Interviewer: The target is a DUF5753 domain-containing protein from Streptosporangiaceae, possibly just one domain of it: MAVLHPRRVAWEGARIFVVAAKSDAYPWLSENVGHYLGIMYQLQLSETRLRLQAETGAAAAETAYEEVGAWRARLDDLLDTHPGTASILTQLITETTARLP

The starting binder is a nanobody: QVQLQESGGGLVQAGGSLRLSCAASGYTFDIFLMGWYRQAPGKEREFVAAILDGYLTYYADSVKGRFTISRDNAKNTVYLQMNSLKPEDTAVYYCAALTDGRSRKRYWGQGTQVTVSS

Co-folded model of the target and the binder:
């Protein structure tokens, strides 16, 4: 993965977190989000998973779209507050992507 | 701004197949989700299928197993393969694109007519 602009890291992270929330990569991602980003992000990711699991069809598609927006805002705020987290997020994106089908 | 152009509609007999295409142009980098909706005469527009960034697909129960959504990233085009068509699939099919990034907006195509005769 090429070096990403910080704004792109937040956007890519949000997309991959939502995609991975319902995947076999979720246990790995959840643990590493908790470890590197903190328990509040880990809990928010678990809520994302639960919301996505509760719905099918149109509702699931709408929820995925809402969750991407929410995660992008969270990760933008994280990178604004702790810019050094960009490298950690990039690594999480790369490792999560490798664990998806 | 994003522009969407549907194609591939037409008249087909029940049990037949059609493949719809939707080409996206303009500022396409921010497109997060693309999909298909349909509207039959006298009815509300309903969800058919969506694809999230090439990873996840979603289907309405009424089309699951018969319709397949896919995306050609090189052409910024999504497809809807419609098999085992029934008269109740008759509708105008609309492509939709949802952006996230610089803006969060919904874009619609002009629609393409699908008519399934018995």
């Amino acid at each position: 993965m090429a070096v990403l602009h910080p704004r792109r890291v937040a956007w890519e992270g949000a997309r991959i977190f939502v995609v991975a929330a319902k995947s076999d990569a979720y246990p790995w991602l959840s643990e590493n989000v908790g470890h590197y980003l903190g328990i509040m992000y880990q809990l928010q990711l678990s809520e994302t998973r639960l919301r996505l699991q509760a719905e099918t069809g149109a509702a699931a598609a709408e929820t995925a779209y809402e969750e991407v927006g929410a995660w992008r805002a969270r990760l933008d705020d994280l990178l604004d507050t702790h810019p050094g987290t960009a490298s950690i997020l990039t690594q999480l994106i790369t490792e999560t992507t490798a664990r998806l089908p | 701004q994003v522009q969407l152009q549907e194609s591939g509609g037409g008249l087909v007999q029940a049990g037949g197949s059609l493949r719809l295409s939707c080409a996206a142009s303009g500022y396409t980098f921010d497109i997060f989700l693309m999909g298909w909706y349909r509207q039959a005469p006298g009815k509300e527009r309903e969800f058919v299928a969506a694809i999230l960034d090439g990873y996840l697909t979603y289907y309405a129960d009424s089309v699951k197993g018969r319709f397949t959504i896919s995306r050609d990233n090189a052409k910024n085009t999504v497809y809807l393969q419609m098999n085992s068509l029934k008269p109740e699939d008759t509708a105008v099919y609309y492509c939709a694109a949802l952006t996230d990034g610089r803006s969060r907006k919904r874009y619609w195509g002009q629609g393409t007519q699908v008519t399934v005769s018995s």

Where do they meet?

Designer: On a mostly helical surface. The target offers Arg15 and Val19 from one stretch, and Ala61, Glu62, Tyr65, Val68 and Arg72 from another. All three nanobody CDR loops take part, along with framework Phe47. Numbering is sequential along each chain, with no antibody scheme. Every structure and binding outcome here is a computer prediction, not a measurement.

Interviewer: Each candidate is compared with the baseline, the best design so far. Take F32V in CDR1, where phenylalanine rests against the target's Arg15, Tyr65 and Val68.

Designer: It is expected to help greatly and becomes the baseline. Val32 keeps the target's Tyr65 and Val68 and meets Trp11. The binder's Asp100 gains a salt bridge to target Arg72, though its Arg104 loses a hydrogen bond. A slimmer hydrophobic group probably fits better here than a rigid ring.

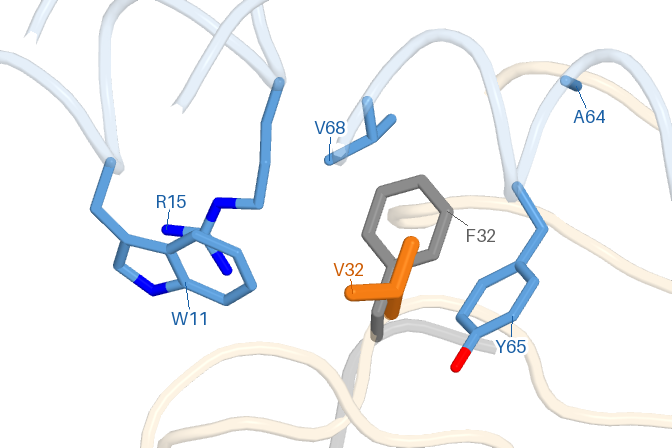
F32V, with the old side chain gray, the new one orange, and target residues Trp11, Arg15, Tyr65 and Val68 blue. In every panel, a dashed line is a polar contact in that particular model; the description keeps to bonds found in a majority of the models.

Interviewer: What about G101D in CDR3? The glycine only grazes the target's Arg72.

Designer: No real change is expected, so the baseline stands. Despite the nearby positive charge, Asp101 finds no lasting partner, which may explain the indifference.

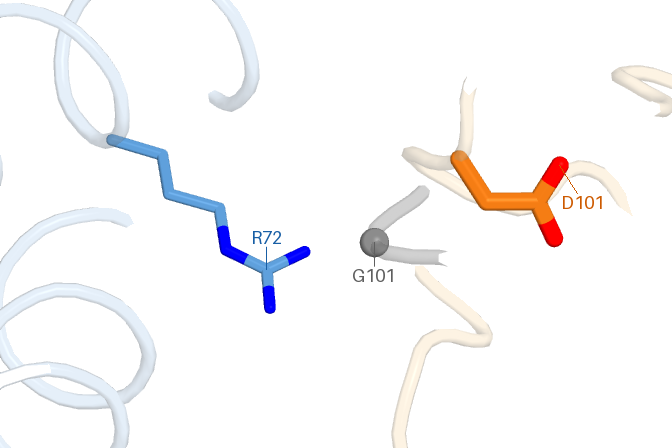
G101D beside the target's Arg72.

Interviewer: Suppose G101D comes with L33E. Leu33, in CDR1, sits against the target's Ala61.

Designer: That pair is expected to hurt badly, and no reliable pose emerges. Since G101D alone is neutral, suspicion falls on Glu33, which would press a charge against a nonpolar patch.

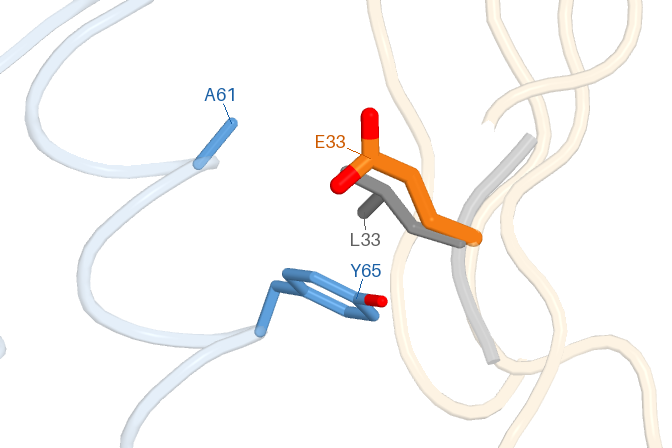
L33E laid onto the earlier design's pose, near the target's Ala61 and Tyr65.

Interviewer: In CDR2, Leu52 leans on the target's Ala64. How does L52V fare?

Designer: The substitution is expected to hurt. Val52 only brushes the target's Val19 and Ala64. It seems too short to fill the space, even though neighboring binder residues pick up contacts.

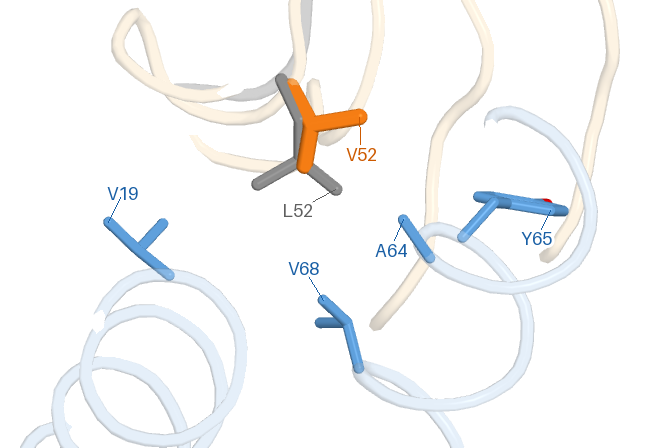
L52V among the target's Val19, Ala64, Tyr65 and Val68.

Interviewer: And R104V? This CDR3 arginine skims the target's Tyr65 and Gly69.

Designer: It should make little difference, and it isn't kept. Val104 has no persistent contact, so the arginine apparently contributes little in this baseline.

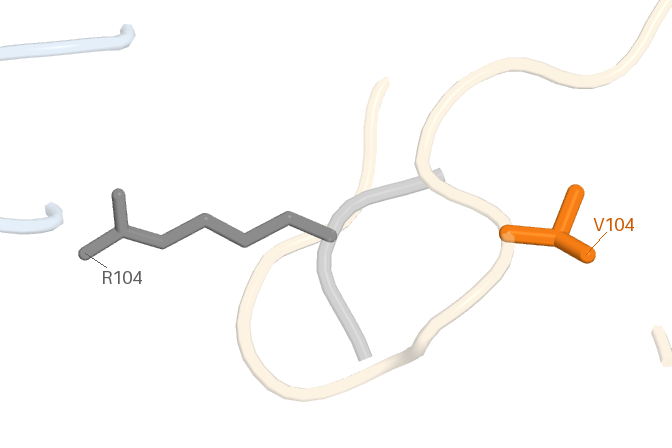
R104V, with the old binder laid onto the new pose and no target residue close enough to draw.

Interviewer: G101K puts lysine in place of that glycine at the edge of the target's Arg72.

Designer: Expect it to hurt. Lys101 hardly reaches the target's Tyr65, and a new salt bridge from binder Arg104 to target Glu62 doesn't compensate. A positive charge may be unwelcome near Arg72, but the contacts don't establish that.

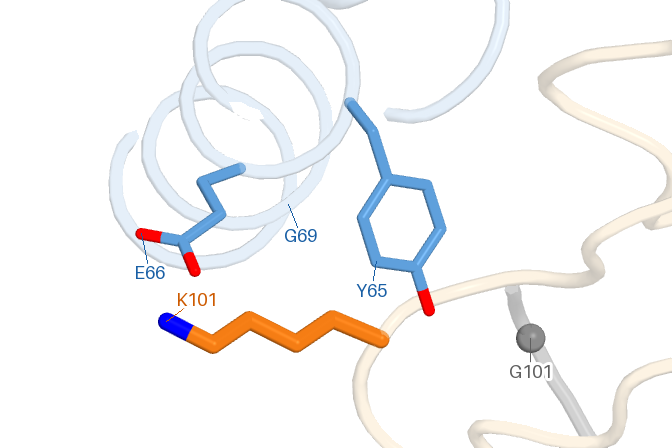
G101K, with the old binder laid onto the new pose, near the target's Tyr65, Glu66 and Gly69.

Interviewer: Consider D30W with L52N. Asp30, in CDR1, lightly touches the target's Trp11, while Leu52 lies on its Ala64.

Designer: Together they are expected to hurt severely, leaving no trustworthy pose. Asparagine could be too polar for its hydrophobic surroundings, or tryptophan too bulky. This candidate can't separate the two.

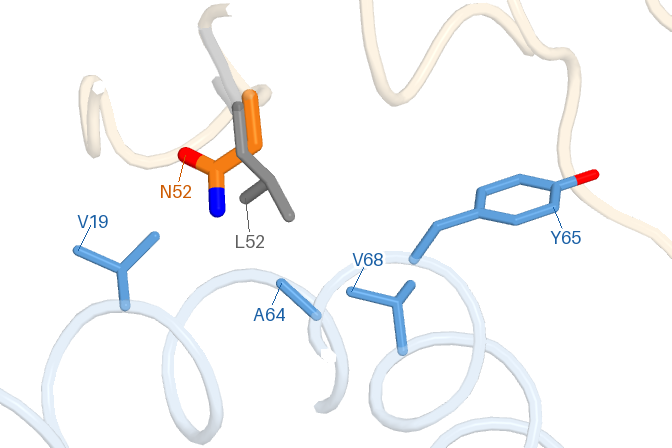
L52N laid onto the earlier design's pose, with the target's Val19, Ala64, Tyr65 and Val68.

Interviewer: Arg106 in CDR3 forms a salt bridge with the target's Glu62. What does R106P do?

Designer: The prediction is about level, so the baseline stays. Pro106 makes no stable contact. Meanwhile, binder Asp30 replaces Asp100 as the partner of target Arg72, and binder Leu33 and Leu52 add packing. Those shifts may offset the lost bridge.

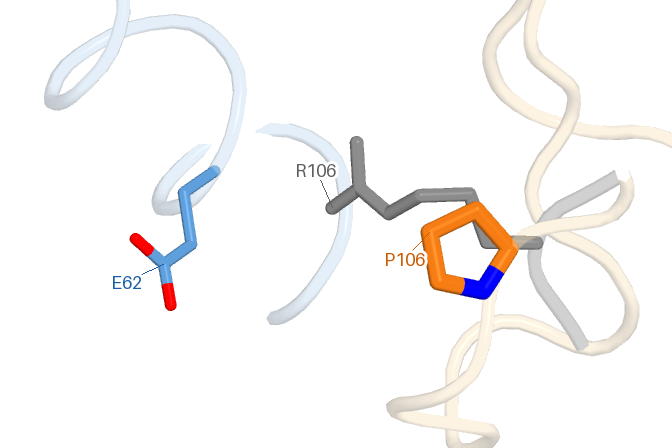
R106P opposite the target's Glu62.

Interviewer: How about L52W, replacing the leucine on the target's Ala64 with a large ring?

Designer: It is expected to hurt a great deal. Trp52 spreads over the target's Val18, Val19, Ala64, Tyr65 and Val68, but binder Val32 loses Val68 and Asp100's contacts rearrange. The ring probably crowds its neighbors. Touching more of the target doesn't guarantee a better fit.

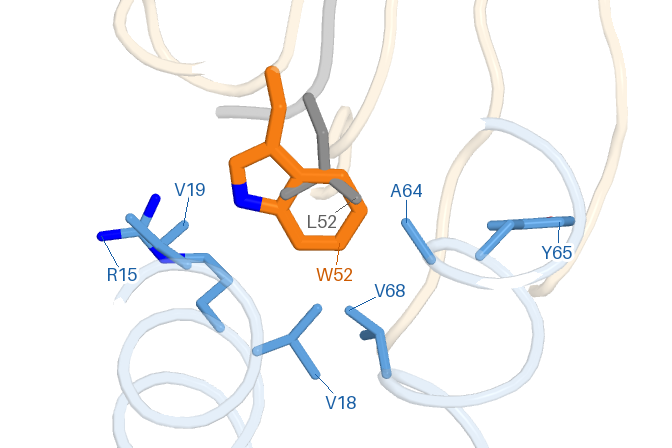
L52W amid the target's Arg15, Val18, Val19, Ala64, Tyr65 and Val68.

Interviewer: Val32 nestles against the target's Trp11, Tyr65 and Val68. What happens with V32M?

Designer: The two are expected to perform alike, and valine stays. Met32 holds the target's Trp11 and Val68 and trades Tyr65 for Arg15, with gains and losses elsewhere. Methionine is long but flexible, so it may adapt where phenylalanine can't.

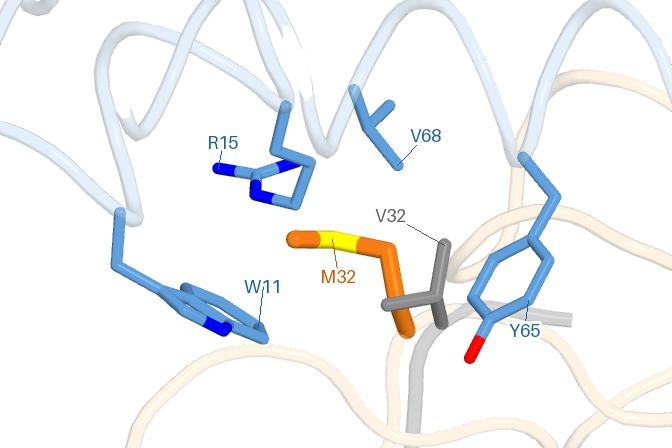
V32M with the target's Trp11, Arg15, Tyr65 and Val68.

Interviewer: Now A50P and D53A, both in CDR2. Ala50 just reaches the target's Ala61, and Asp53 packs and forms a salt bridge with its Arg15.

Designer: This candidate is expected to hurt heavily. Pro50 settles on Ala61, and Ala53 still meets Arg15 without the charge pairing. Proline may strain the backbone, or alanine may offer too little in place of the bridge. Neither can be singled out.

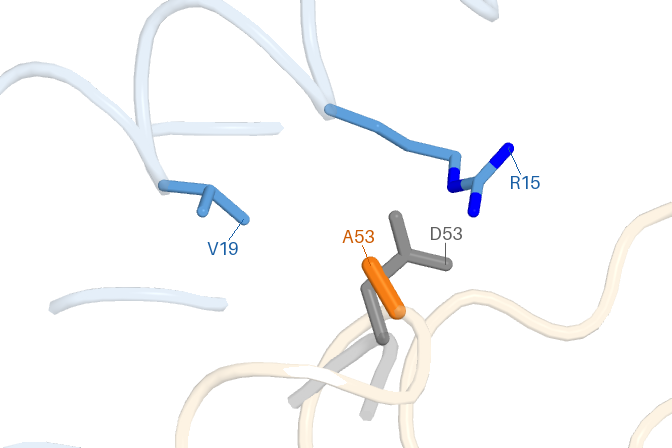
D53A near the target's Arg15 and Val19.

Interviewer: Then L56Y with G101N? Leu56 in CDR2 contacts the target's Val19, and Gly101 grazes its Arg72.

Designer: They are expected to hurt. Tyr56 keeps Val19 and adds a hydrogen bond to its backbone, Asn101 finds nothing steady, and binder Leu52 leaves target Ala64. That lost packing might matter, but the responsible substitution is unclear.

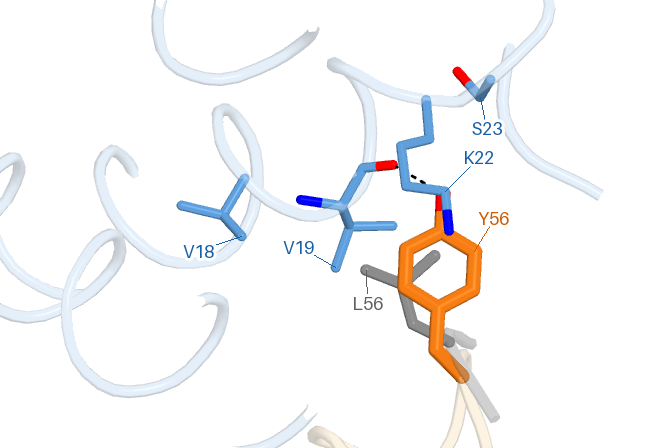
L56Y beside the target's Val18, Val19, Lys22 and Ser23.

Interviewer: What of L98V with G101K? Leu98 in CDR3 rests on the target's Tyr65, with Gly101 again just touching Arg72.

Designer: This combination is expected to hurt too. Val98 stays on Tyr65 and Lys101 makes a backbone hydrogen bond to it, while binder Asp100 loses one to target Arg72. G101K is unfavorable alone, so it could account for the result without any harm from valine.

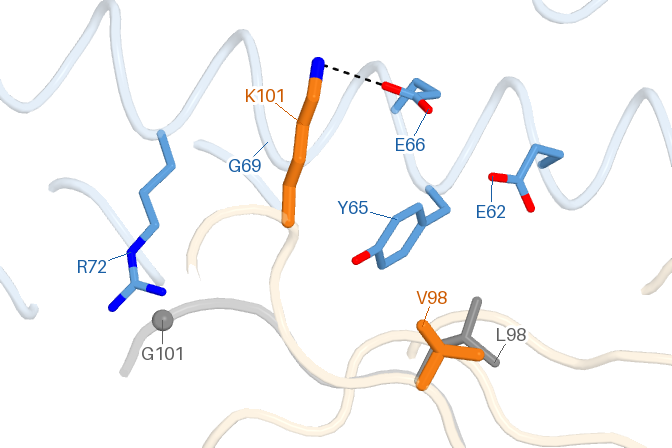
L98V and G101K with the target's Glu62, Tyr65, Glu66, Gly69 and Arg72.

Interviewer: L33M changes the leucine that sits on the target's Ala61.

Designer: That is expected to help, and it joins F32V in the baseline. Met33 retains Ala61 and extends to the target's Tyr65, while binder Val32 and Tyr58 gain packing. A longer, pliable, nonpolar chain plausibly covers this patch better, which also fits the suspicion about glutamate.

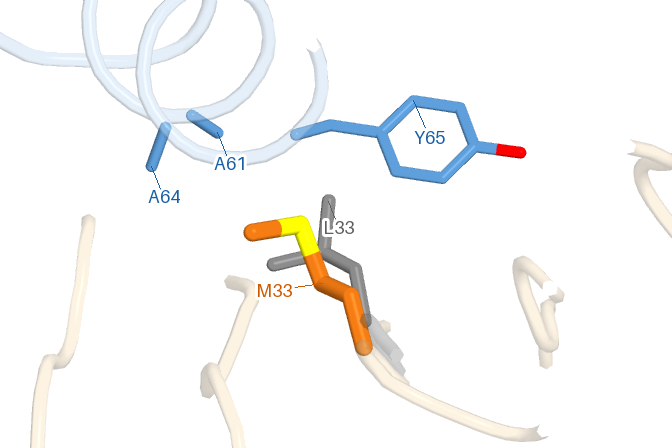
L33M against the target's Ala61, Ala64 and Tyr65.

Interviewer: Asp100 in CDR3 now has a backbone hydrogen bond to the target's Trp11, plus packing and a salt bridge with its Arg72. What about D100T?

Designer: Threonine is expected to hurt. It lies against the target's Trp11 and Gly69 and makes a backbone hydrogen bond to Arg72, but it can't pair charges. Binder Asp30 takes up a bridge to Arg72, apparently without making up the loss.

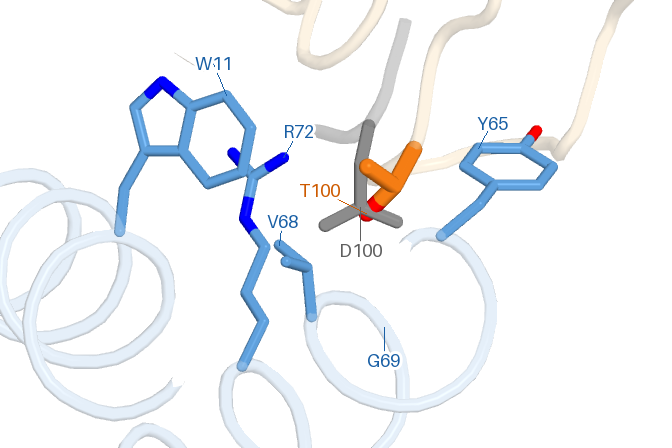
D100T among the target's Trp11, Tyr65, Val68, Gly69 and Arg72.

Interviewer: And R106T, at the arginine paired with the target's Glu62?

Designer: Here the change is expected to hurt. Thr106 has no regular partner, binder Val32 loses target Arg15, and binder Arg104 loses its hydrogen bond to the target's Tyr65 backbone. Proline also removes the bridge yet is neutral on the earlier baseline, so the cost probably depends on how the surroundings adjust.

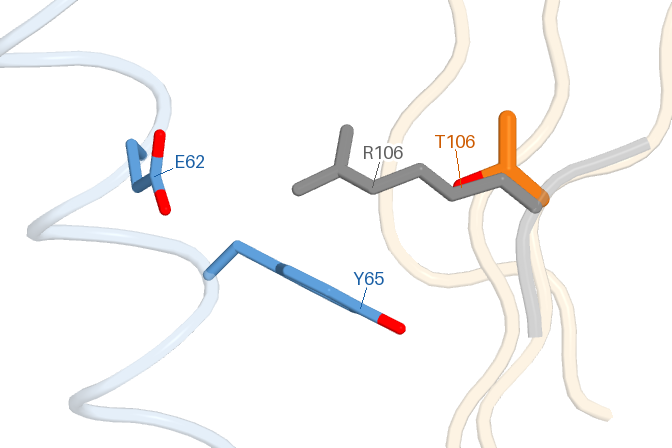
R106T near the target's Glu62 and Tyr65.

Interviewer: Take D53Y with Y58F in CDR2. Asp53 packs and pairs with the target's Arg15, and Tyr58 covers its Ala60, Ala61 and Ala64.

Designer: The pair is expected to help and is carried forward. Tyr53 gives up the salt bridge but lies along the target's Arg15, Ile16 and Val19. Phe58 covers the same alanines without a hydroxyl, and binder Leu52 moves from target Ala64 to Val18, Val19 and Val68. Better nonpolar packing is a plausible reason, though neither substitution earns the credit alone.

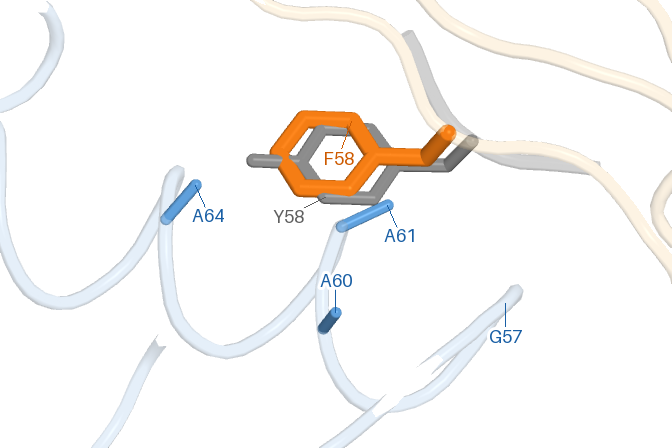
Y58F over the target's Gly57, Ala60, Ala61 and Ala64.

Interviewer: Which design comes out best overall?

Designer: That one, carrying F32V, L33M, D53Y and Y58F. It is predicted to bind far better than the start, with a confidently modelled interface. Its sequence is: QVQLQESGGGLVQAGGSLRLSCAASGYTFDIVMMGWYRQAPGKEREFVAAILYGYLTFYADSVKGRFTISRDNAKNTVYLQMNSLKPEDTAVYYCAALTDGRSRKRYWGQGTQVTVSS

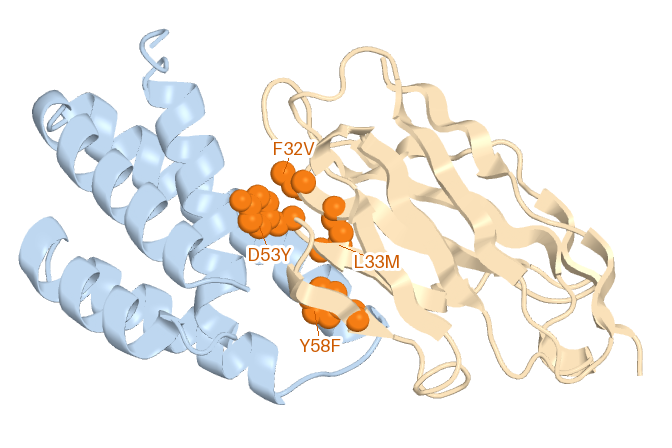
The whole final complex, with the target pale blue, the binder pale orange, and side chains that differ from the start as orange spheres.

Interviewer: So what does this target want from a binder?

Designer: The predictions favor well-sized hydrophobic side chains at the center. On the binder, that means valine or methionine at 32 against the target's Trp11, Tyr65 and Val68, methionine at 33 over Ala61 and Tyr65, and leucine at 52 near Val18, Val19 and Val68. Tyr53 and Phe58 are favored as a pair, covering the target's Arg15 and Val19 on one side and its alanine patch on the other.

Around that center, they favor binder Asp100 facing target Arg72 and, less firmly, binder Arg106 facing target Glu62. They argue against phenylalanine at binder position 32, valine or tryptophan at 52, lysine at 101 and probably a negative charge at 33.